# Interface mutations in a minibinder designed against a Rhizobium DUF86 protein

Target, a DUF86 domain-containing protein from an unclassified Rhizobium: MSASKAPLLRLRHIRDELDWILPTFHDVSFESFAADIVQIRAAERGLLIISEAAKALPIDMLDSYPQIEWHAVRSIGNLLRHEYERVEPRTLWRTVTVSLPRLSVVIDKMLADQAG

Starting minibinder, 81 residues: SEEEEEEAEELLEKLREEHEELKEKIESGEADDEESRATLKALSLIIDEFDEFSREEKKEIKAHLEKSEKALSLLFWQFAP

The two are predicted to dock like this:
């Protein structure tokens, strides 16, 4: 009963996005990324989906994983939806190449915890 | 260089000013939302650890402060362990 399907579904959505984002941007240099509008838009879209799914996770669940700055994760979607031109390409690139791998480890732990 | 150190000191002063302004807006209810609270937390942590950031990281902080301080919470996510 405590293992509601809603949080698990949202965690799976995040995992699904990470499954394509992480290999897509693995080994991508900043110079290559910044020159490629398709990569920039893909990073923006992936982060938007992750952010929206994170907003749907219970706050008390997120409080159990304080190694992630959940306010930042939950907030980036609004920025990308309304003010995407204000995010520096280097910041976006570092998010998908550094921050998302760190999030991936925590998401896997959260998924495991929900399973058991 | 002396110029880089002066620029860093100016940036830190500006960060402190923005922190105080945003804090007042949040306390008055003018900006009481999750994005503003995340930005305030990011400003606090950037200020507390300012000397730990590289020259390139400080340039990135300055760019976001000038363009959209809401993006500062994303920068802190990138620099936290």
């Amino acid at each position: 009963m405590s293992a509601s399907k809603a949080p698990l579904l949202r965690l799976r959505h995040i995992r699904d996005e990470l499954d394509w984002i992480l290999p897509t941007f693995h080994d991508v240099s900043f110079e290559s990324f910044a020159a490629d509008i398709v990569q920039i838009r893909a990073a923006e879209r992936g982060l938007l989906i992750i952010s929206e799914a994170a907003k749907a996770l219970p706050i008390d669940m997120l409080d159990s994983y304080p190694q992630i700055e959940w306010h930042a994760v939950r907030s980036i979607g609004n920025l990308l939806r309304h003010e995407y031109e204000r995010v520096e390409p280097r910041t976006l690139w570092r998010t998908v190449t550094v921050s998302l791998p760190r999030l991936s480890v925590v998401i896997d732990k959260m998924l495991a915890d929900q399973a058991g | 260089s002396e110029e880089e150190e002066e620029e860093a000191e100016e940036l830190l002063e500006k960060l402190r000013e923005e922190h105080e302004e945003l804090k007042e807006k949040i306390e008055s209810g003018e900006a009481d939302d999750e994005e503003s609270r995340a930005t305030l937390k990011a400003l606090s942590l950037i200020i507390d650890e300012f000397d730990e950031f590289s020259r390139e990281e400080k340039k990135e902080i300055k760019a976001h402060l000038e363009k959209s301080e809401k993006a500062l919470s994303l920068l802190f996510w990138q620099f936290a362990p």

The site is a mostly helical surface between target residues Gln67 and Arg102. Its nonpolar residues, Ala72, Val73, Ile76, Leu79 and Val87, lie among serines, threonines and charged side chains, including Glu69, Arg74, Glu83, Glu88 and Arg94. All structures and binding outcomes here come from computation, and none is measured. Each mutant is made from the best design so far, called the reference, and compared with it.

## 1. Positions 35, 57 and 77

The binder receives glutamine in place of Glu35 (helix 2), aspartate in place of Glu57 (helix 3) and leucine in place of Trp77 (helix 4). The starting design cannot be placed reliably on the target, so the old residues have no assignable contacts. Predicted affinity is higher, and this mutant becomes the reference.

Gln35 lies against target Ser75 and hydrogen-bonds to Asn78, while Asp57 forms a salt bridge with target Arg94. Leu77 nestles among target Ala72, Val73, Ile76 and Ser99, with a hydrogen bond joining its backbone to that of Glu69. Leucine may fit where tryptophan is too bulky, although this comparison alone cannot separate the mutations.

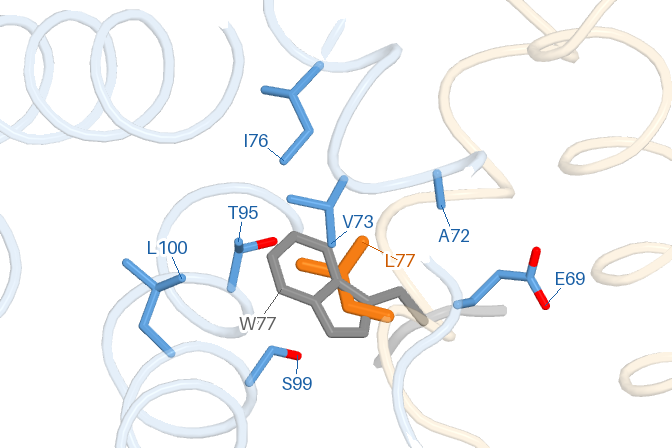
Leucine (orange) in place of Trp77 (gray), with target residues in blue, including Glu69, Ala72, Val73, Ile76 and Ser99. In every panel, a dashed line is a polar contact in that particular model; the text goes by what most predictions agree on, which may be fewer bonds.

## 2. Positions 34, 60 and 68

This mutant has tyrosine in place of both Glu34 (helix 2) and Glu60 (helix 3), and leucine in place of loop residue Ser68. Glu34 hydrogen-bonds to target His71 and pairs with Arg74; Glu60 does likewise with target Thr91 and Arg94. Ser68 hydrogen-bonds to target Glu83.

Predicted affinity is far lower, and no reliable binding mode emerges. Removing charge pairs and hydrogen bonds together is a plausible cause.

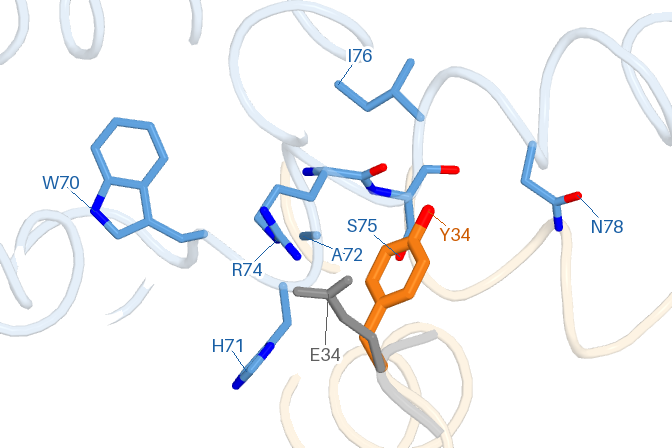
Tyrosine in place of Glu34, overlaid near target His71, Arg74 and Ser75.

## 3. Positions 64 and 78

The mutations are asparagine in place of His64 (helix 3) and isoleucine in place of Gln78 (helix 4). His64 touches target Val87 and Glu88 and hydrogen-bonds to Thr91, while Gln78 meets only target Arg102. The pair is computed to be strongly favorable and is carried forward.

Asn64 keeps the Glu88 contact and the bond to Thr91. Ile78 rests against target Thr91, Arg94 and Thr95, and its backbone hydrogen-bonds to Ser99 and Arg102. The gain may come from covering threonine methyl groups and the arginine's aliphatic stem, but Asn64 could also contribute.

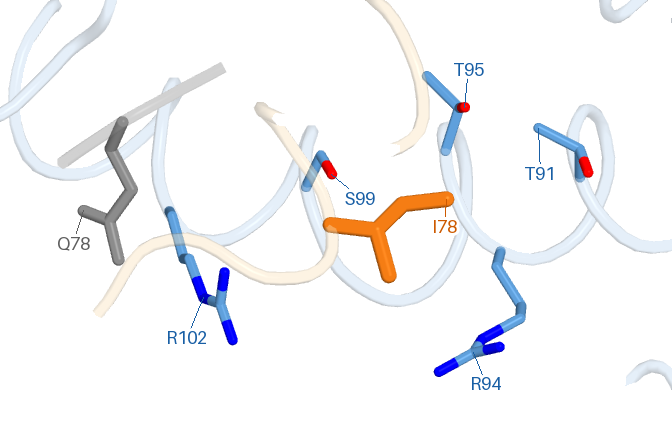
Isoleucine in place of Gln78, overlaid beside target Thr91, Arg94, Thr95, Ser99 and Arg102.

## 4. Position 34

Proline is introduced in place of Glu34, the partner of target His71 and Arg74. The mutation is computed to be highly unfavorable, leaving the binder's placement uncertain. Proline cannot reproduce the carboxylate's polar interactions and may also distort helix 2.

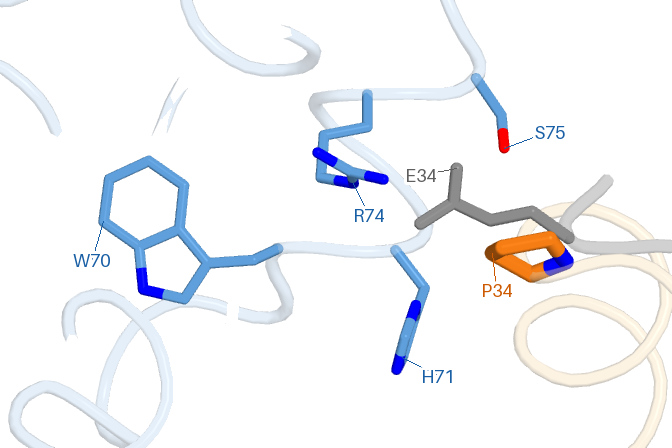
Proline in place of Glu34, superimposed near target Trp70, His71, Arg74 and Ser75.

## 5. Position 78

Here leucine stands in place of Ile78, which contacts target Thr91, Arg94 and Thr95. Predicted affinity is much lower.

Leu78 retains target Arg94 and reaches Val98, but leaves both threonines. The backbone hydrogen bonds from binder positions 77 and 78 to target Ser99 also disappear. Because the two side chains are isomers, shape appears to matter here beyond hydrophobicity.

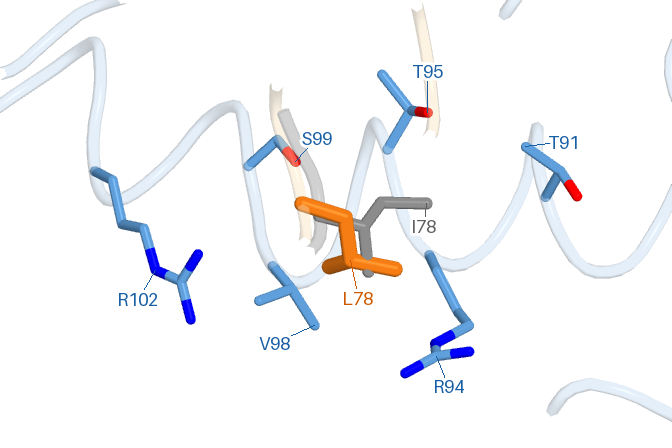
Leucine in place of Ile78, with target Thr91, Arg94, Thr95, Val98 and Ser99.

## 6. Position 71

Helix 4 takes tryptophan in place of Ala71, which sits against target Leu79. The change is computed to be strongly unfavorable.

Trp71 reaches target Ile76, Leu79, Leu80, Arg86 and Val87, but the binder shifts. Ser68 loses its bond to target Glu83, Leu74 leaves target Leu79, and Ile78 leaves target Thr95. The large ring probably gains its contacts by displacing the surrounding interface.

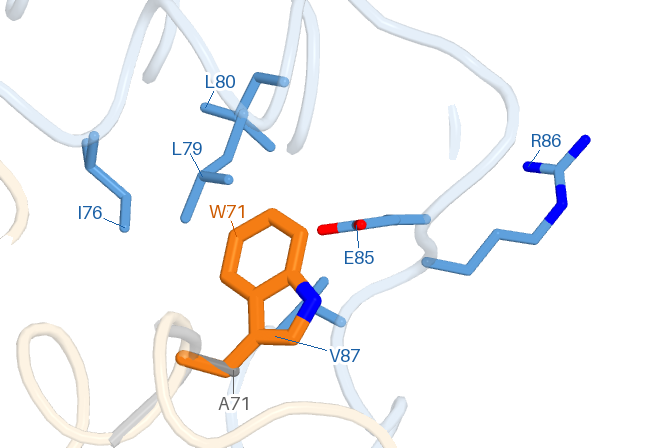
Tryptophan in place of Ala71, among target Ile76, Leu79, Leu80, Arg86 and Val87.

## 7. Positions 38 and 41

Helix 2 receives isoleucine in place of Ala38, which touches target His71 and Ala72, and glutamine in place of Lys41, which forms a salt bridge with target Glu69. Predicted affinity is far lower, with no well-defined complex. Crowding at position 38, loss of the charge pair, or both could be responsible.

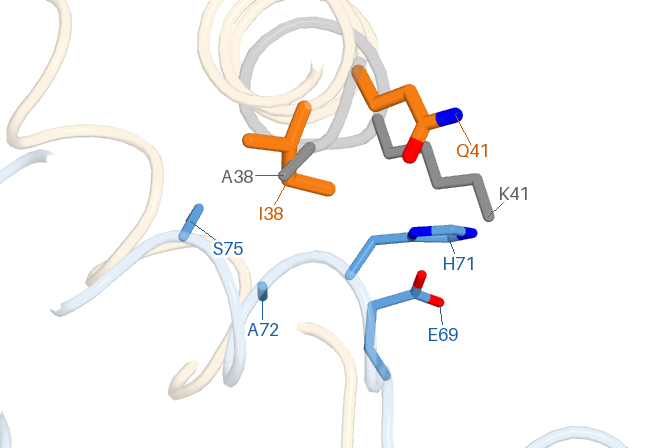
Isoleucine in place of Ala38 and glutamine in place of Lys41, near target Glu69, His71 and Ala72.

## 8. Position 74

This mutant carries threonine in place of Leu74, a helix 4 residue in contact with target Ile76, Leu79 and Thr91. It has much lower predicted affinity and cannot be positioned with confidence. Threonine is probably too short and polar to cover this largely hydrophobic patch.

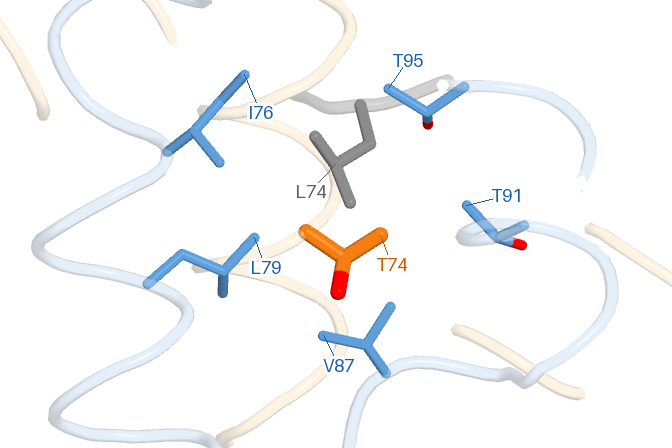
Threonine in place of Leu74, overlaid beside target Ile76, Leu79, Val87 and Thr91.

## 9. Positions 34 and 35

Tryptophan in place of Glu34 is combined with asparagine in place of Gln35. The glutamate engages target His71 and Arg74, and the glutamine lies against target Ser75. The combination is computed to be very unfavorable, and its binding mode is unresolved. Loss of the carboxylate may again matter, with an unknown contribution from the shorter amide.

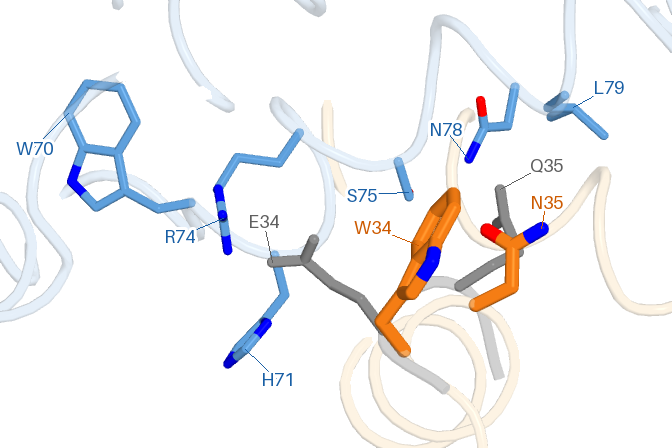
Tryptophan in place of Glu34 and asparagine in place of Gln35, with target His71, Arg74, Ser75 and Asn78.

## 10. Positions 74 and 78

Phenylalanine goes in place of both Leu74, which touches target Ile76, Leu79 and Thr91, and Ile78, which touches target Thr91, Arg94 and Thr95. Predicted affinity is far lower.

Phe74 adds target Leu80 and Val87, but Phe78 gives up both threonines and its backbone hydrogen bonds. Binder Ser68 and Leu75 also lose their respective interactions with target Glu83 and Thr91. One or both rings may be too large for helix 4 to seat closely.

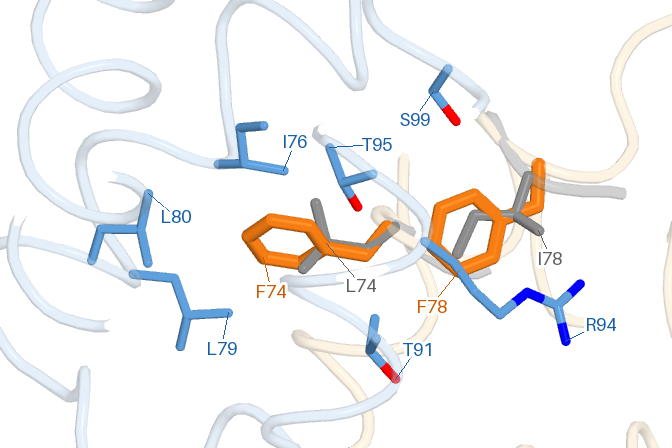
Phenylalanine in place of Leu74 and Ile78, among target Ile76, Leu79, Leu80, Thr91, Arg94 and Ser99.

## 11. Positions 34, 75 and 81

The binder has glutamine in place of Glu34, alanine in place of Leu75 (helix 4) and isoleucine in place of the terminal Pro81. Glu34 pairs with target Arg74, Leu75 rests on target Thr91, and Pro81 only grazes target Gln67.

Together the mutations are computed to be highly unfavorable, and no dependable contacts can be assigned. Glutamine keeps glutamate's shape without its charge, so the result fits a role for the salt bridge, though the other mutations may share responsibility.

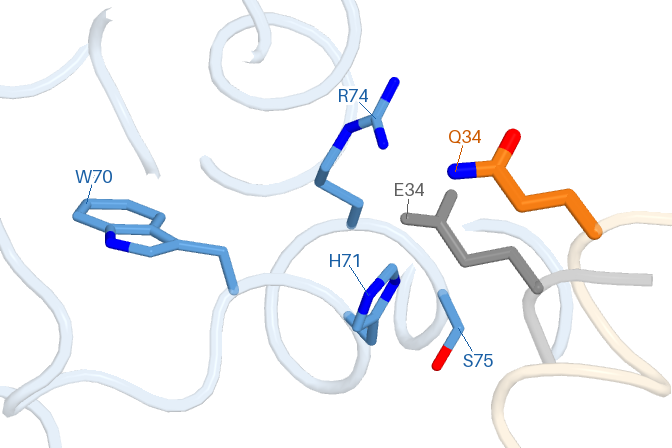
Glutamine in place of Glu34, beside target Trp70, His71, Arg74 and Ser75.

## 12. Positions 64, 74 and 75

This mutant combines glycine in place of Asn64, lysine in place of Leu74 and valine in place of Leu75. All three original residues contact target Thr91, and Leu74 also covers target Ile76 and Leu79.

Predicted affinity is much lower, without a credible bound arrangement. A charge facing the nonpolar patch is a likely liability, and glycine may loosen helix 3, but neither effect is isolated.

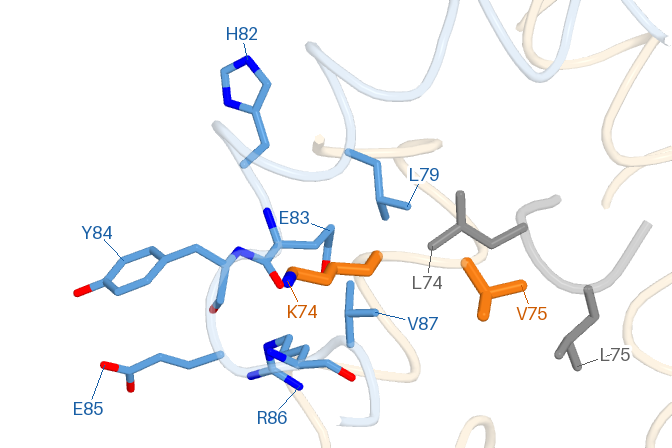
Lysine in place of Leu74 and valine in place of Leu75, in an overlay with target Leu79, Glu83, Arg86 and Val87.

## 13. Positions 35 and 63

Arginine is put in place of Gln35, next to target Ser75, and phenylalanine in place of Ala63, a helix 3 residue touching target Glu88. The pair is computed to be strongly unfavorable, and the binder's position becomes uncertain. Both side chains are larger than those they replace, so crowding is one possible cause.

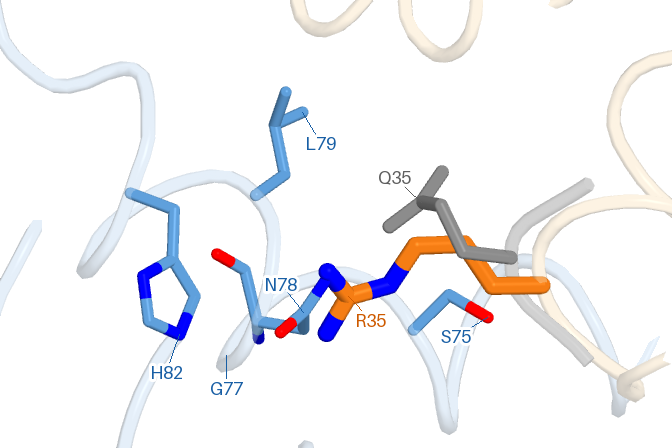
Arginine in place of Gln35, superimposed near target Ser75, Asn78 and Leu79.

## 14. Position 34

The sole mutation is valine in place of Glu34, which bonds to target His71 and Arg74. Predicted affinity is far lower, and no reliable complex is obtained. Tyrosine, proline, tryptophan, glutamine and valine all lack the negative charge, which suggests a common cause, although only proline and valine are tested alone and both are also poor helix formers.

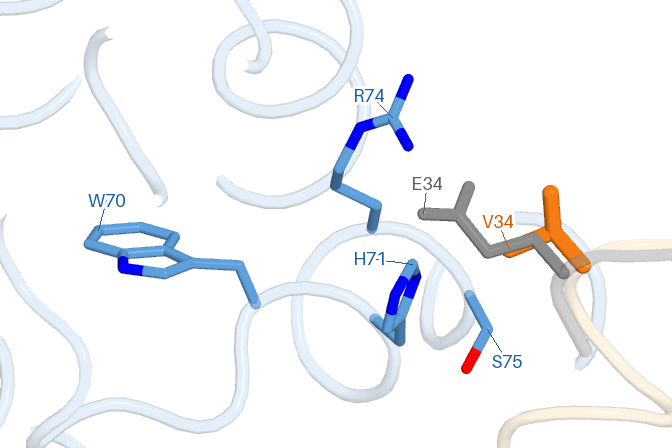
Valine in place of Glu34, with target Trp70, His71, Arg74 and Ser75.

## 15. Positions 64, 77 and 78

Three starting residues return: histidine in place of Asn64, tryptophan in place of Leu77 and glutamine in place of Ile78. In the reference, Asn64 and Ile78 meet the target around Thr91, and Leu77 lies against target Ala72 and Val73. The reversion is computed to be very unfavorable, with no trustworthy placement.

This sequence differs from mutant 1, which has a defined interface, only at position 77. That comparison supports leucine over tryptophan there, probably because of size.

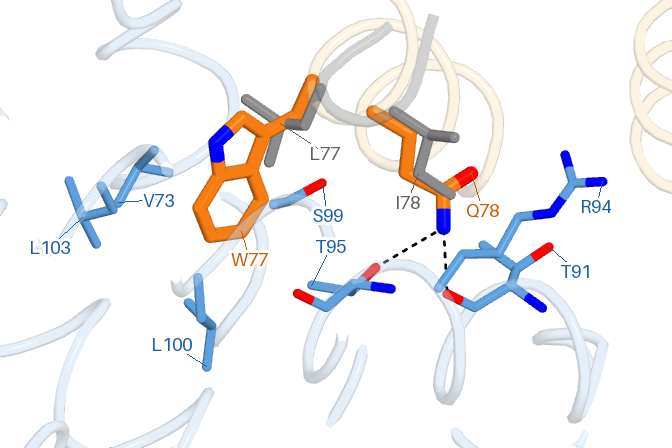
Tryptophan in place of Leu77 and glutamine in place of Ile78, near target Val73, Thr91, Arg94, Thr95 and Ser99.

## 16. Position 73

Helix 4 receives leucine in place of Ser73, which makes only glancing contact with target Ala72. Predicted affinity is much higher, and the mutant becomes the reference.

Leu73 lies against target Ala72 and Ser75. Elsewhere, Gln35 gains a hydrogen bond to the backbone of target Ser75 and Leu77 reaches target Ile76, while Ala38 leaves target Ala72 and Ile78 leaves target Thr91. Leucine probably fills space that serine leaves open, and it may also stabilize the helix.

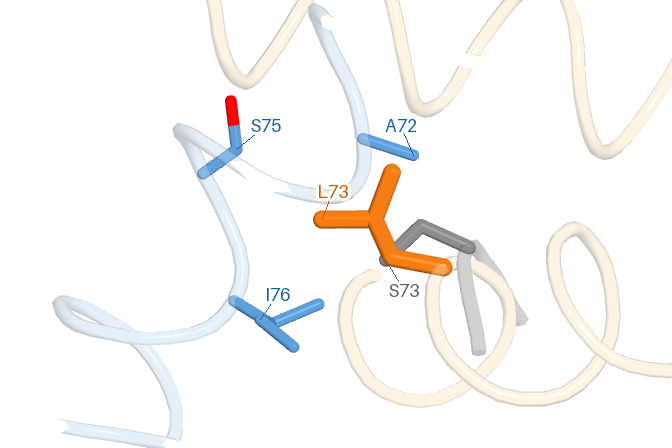
Leucine in place of Ser73, beside target Ala72, Ser75 and Ile76.

## The resulting design and the target's preferences

The best design overall is mutant 16: SEEEEEEAEELLEKLREEHEELKEKIESGEADDEQSRATLKALSLIIDEFDEFSREDKKEIKANLEKSEKALLLLFLIFAP

It differs from the start by Gln35, Asp57, Asn64, Leu73, Leu77 and Ile78. Its predicted affinity is far higher, and its interface is modelled with confidence.

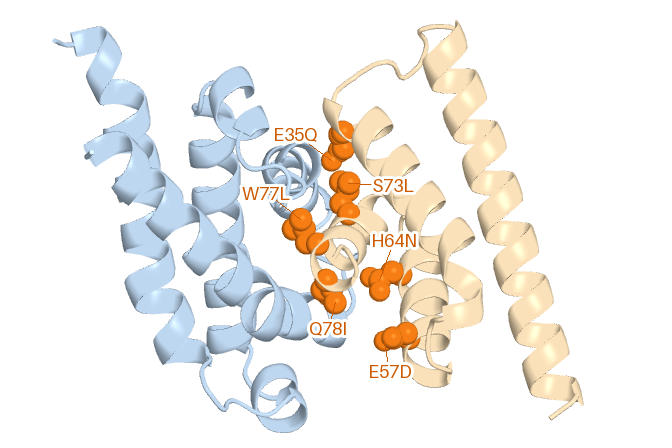
The whole final complex, with the target pale blue, the binder pale orange and side chains that differ from the start as orange spheres.

The predictions favor medium-sized aliphatic side chains along binder helix 4. Leu73, Leu74 and Leu77 cover the target's nonpolar patch from Ala72 to Leu79. Position 78, against target Arg94 and Thr95, prefers isoleucine even to leucine, with the nearby backbone bonded to target Ser99 and Arg102.

Around this core, the predictions favor complementary polar residues, most clearly Glu34 against target His71 and Arg74. The modelled interface also pairs Lys41 with target Glu69, Asp57 and Glu60 with target Arg94, Lys67 with target Glu88, and Lys70 with target Glu83. Binder Gln35, Asn64 and Ser68 add hydrogen bonds. Of these polar positions, only 34 is tested alone.

The predictions argue against replacing Glu34, putting a polar residue at position 74, or placing tryptophan at 71 or 77 or phenylalanine at both 74 and 78. They favor added bulk where it fills open space, as at position 73, without unseating the rest of the interface.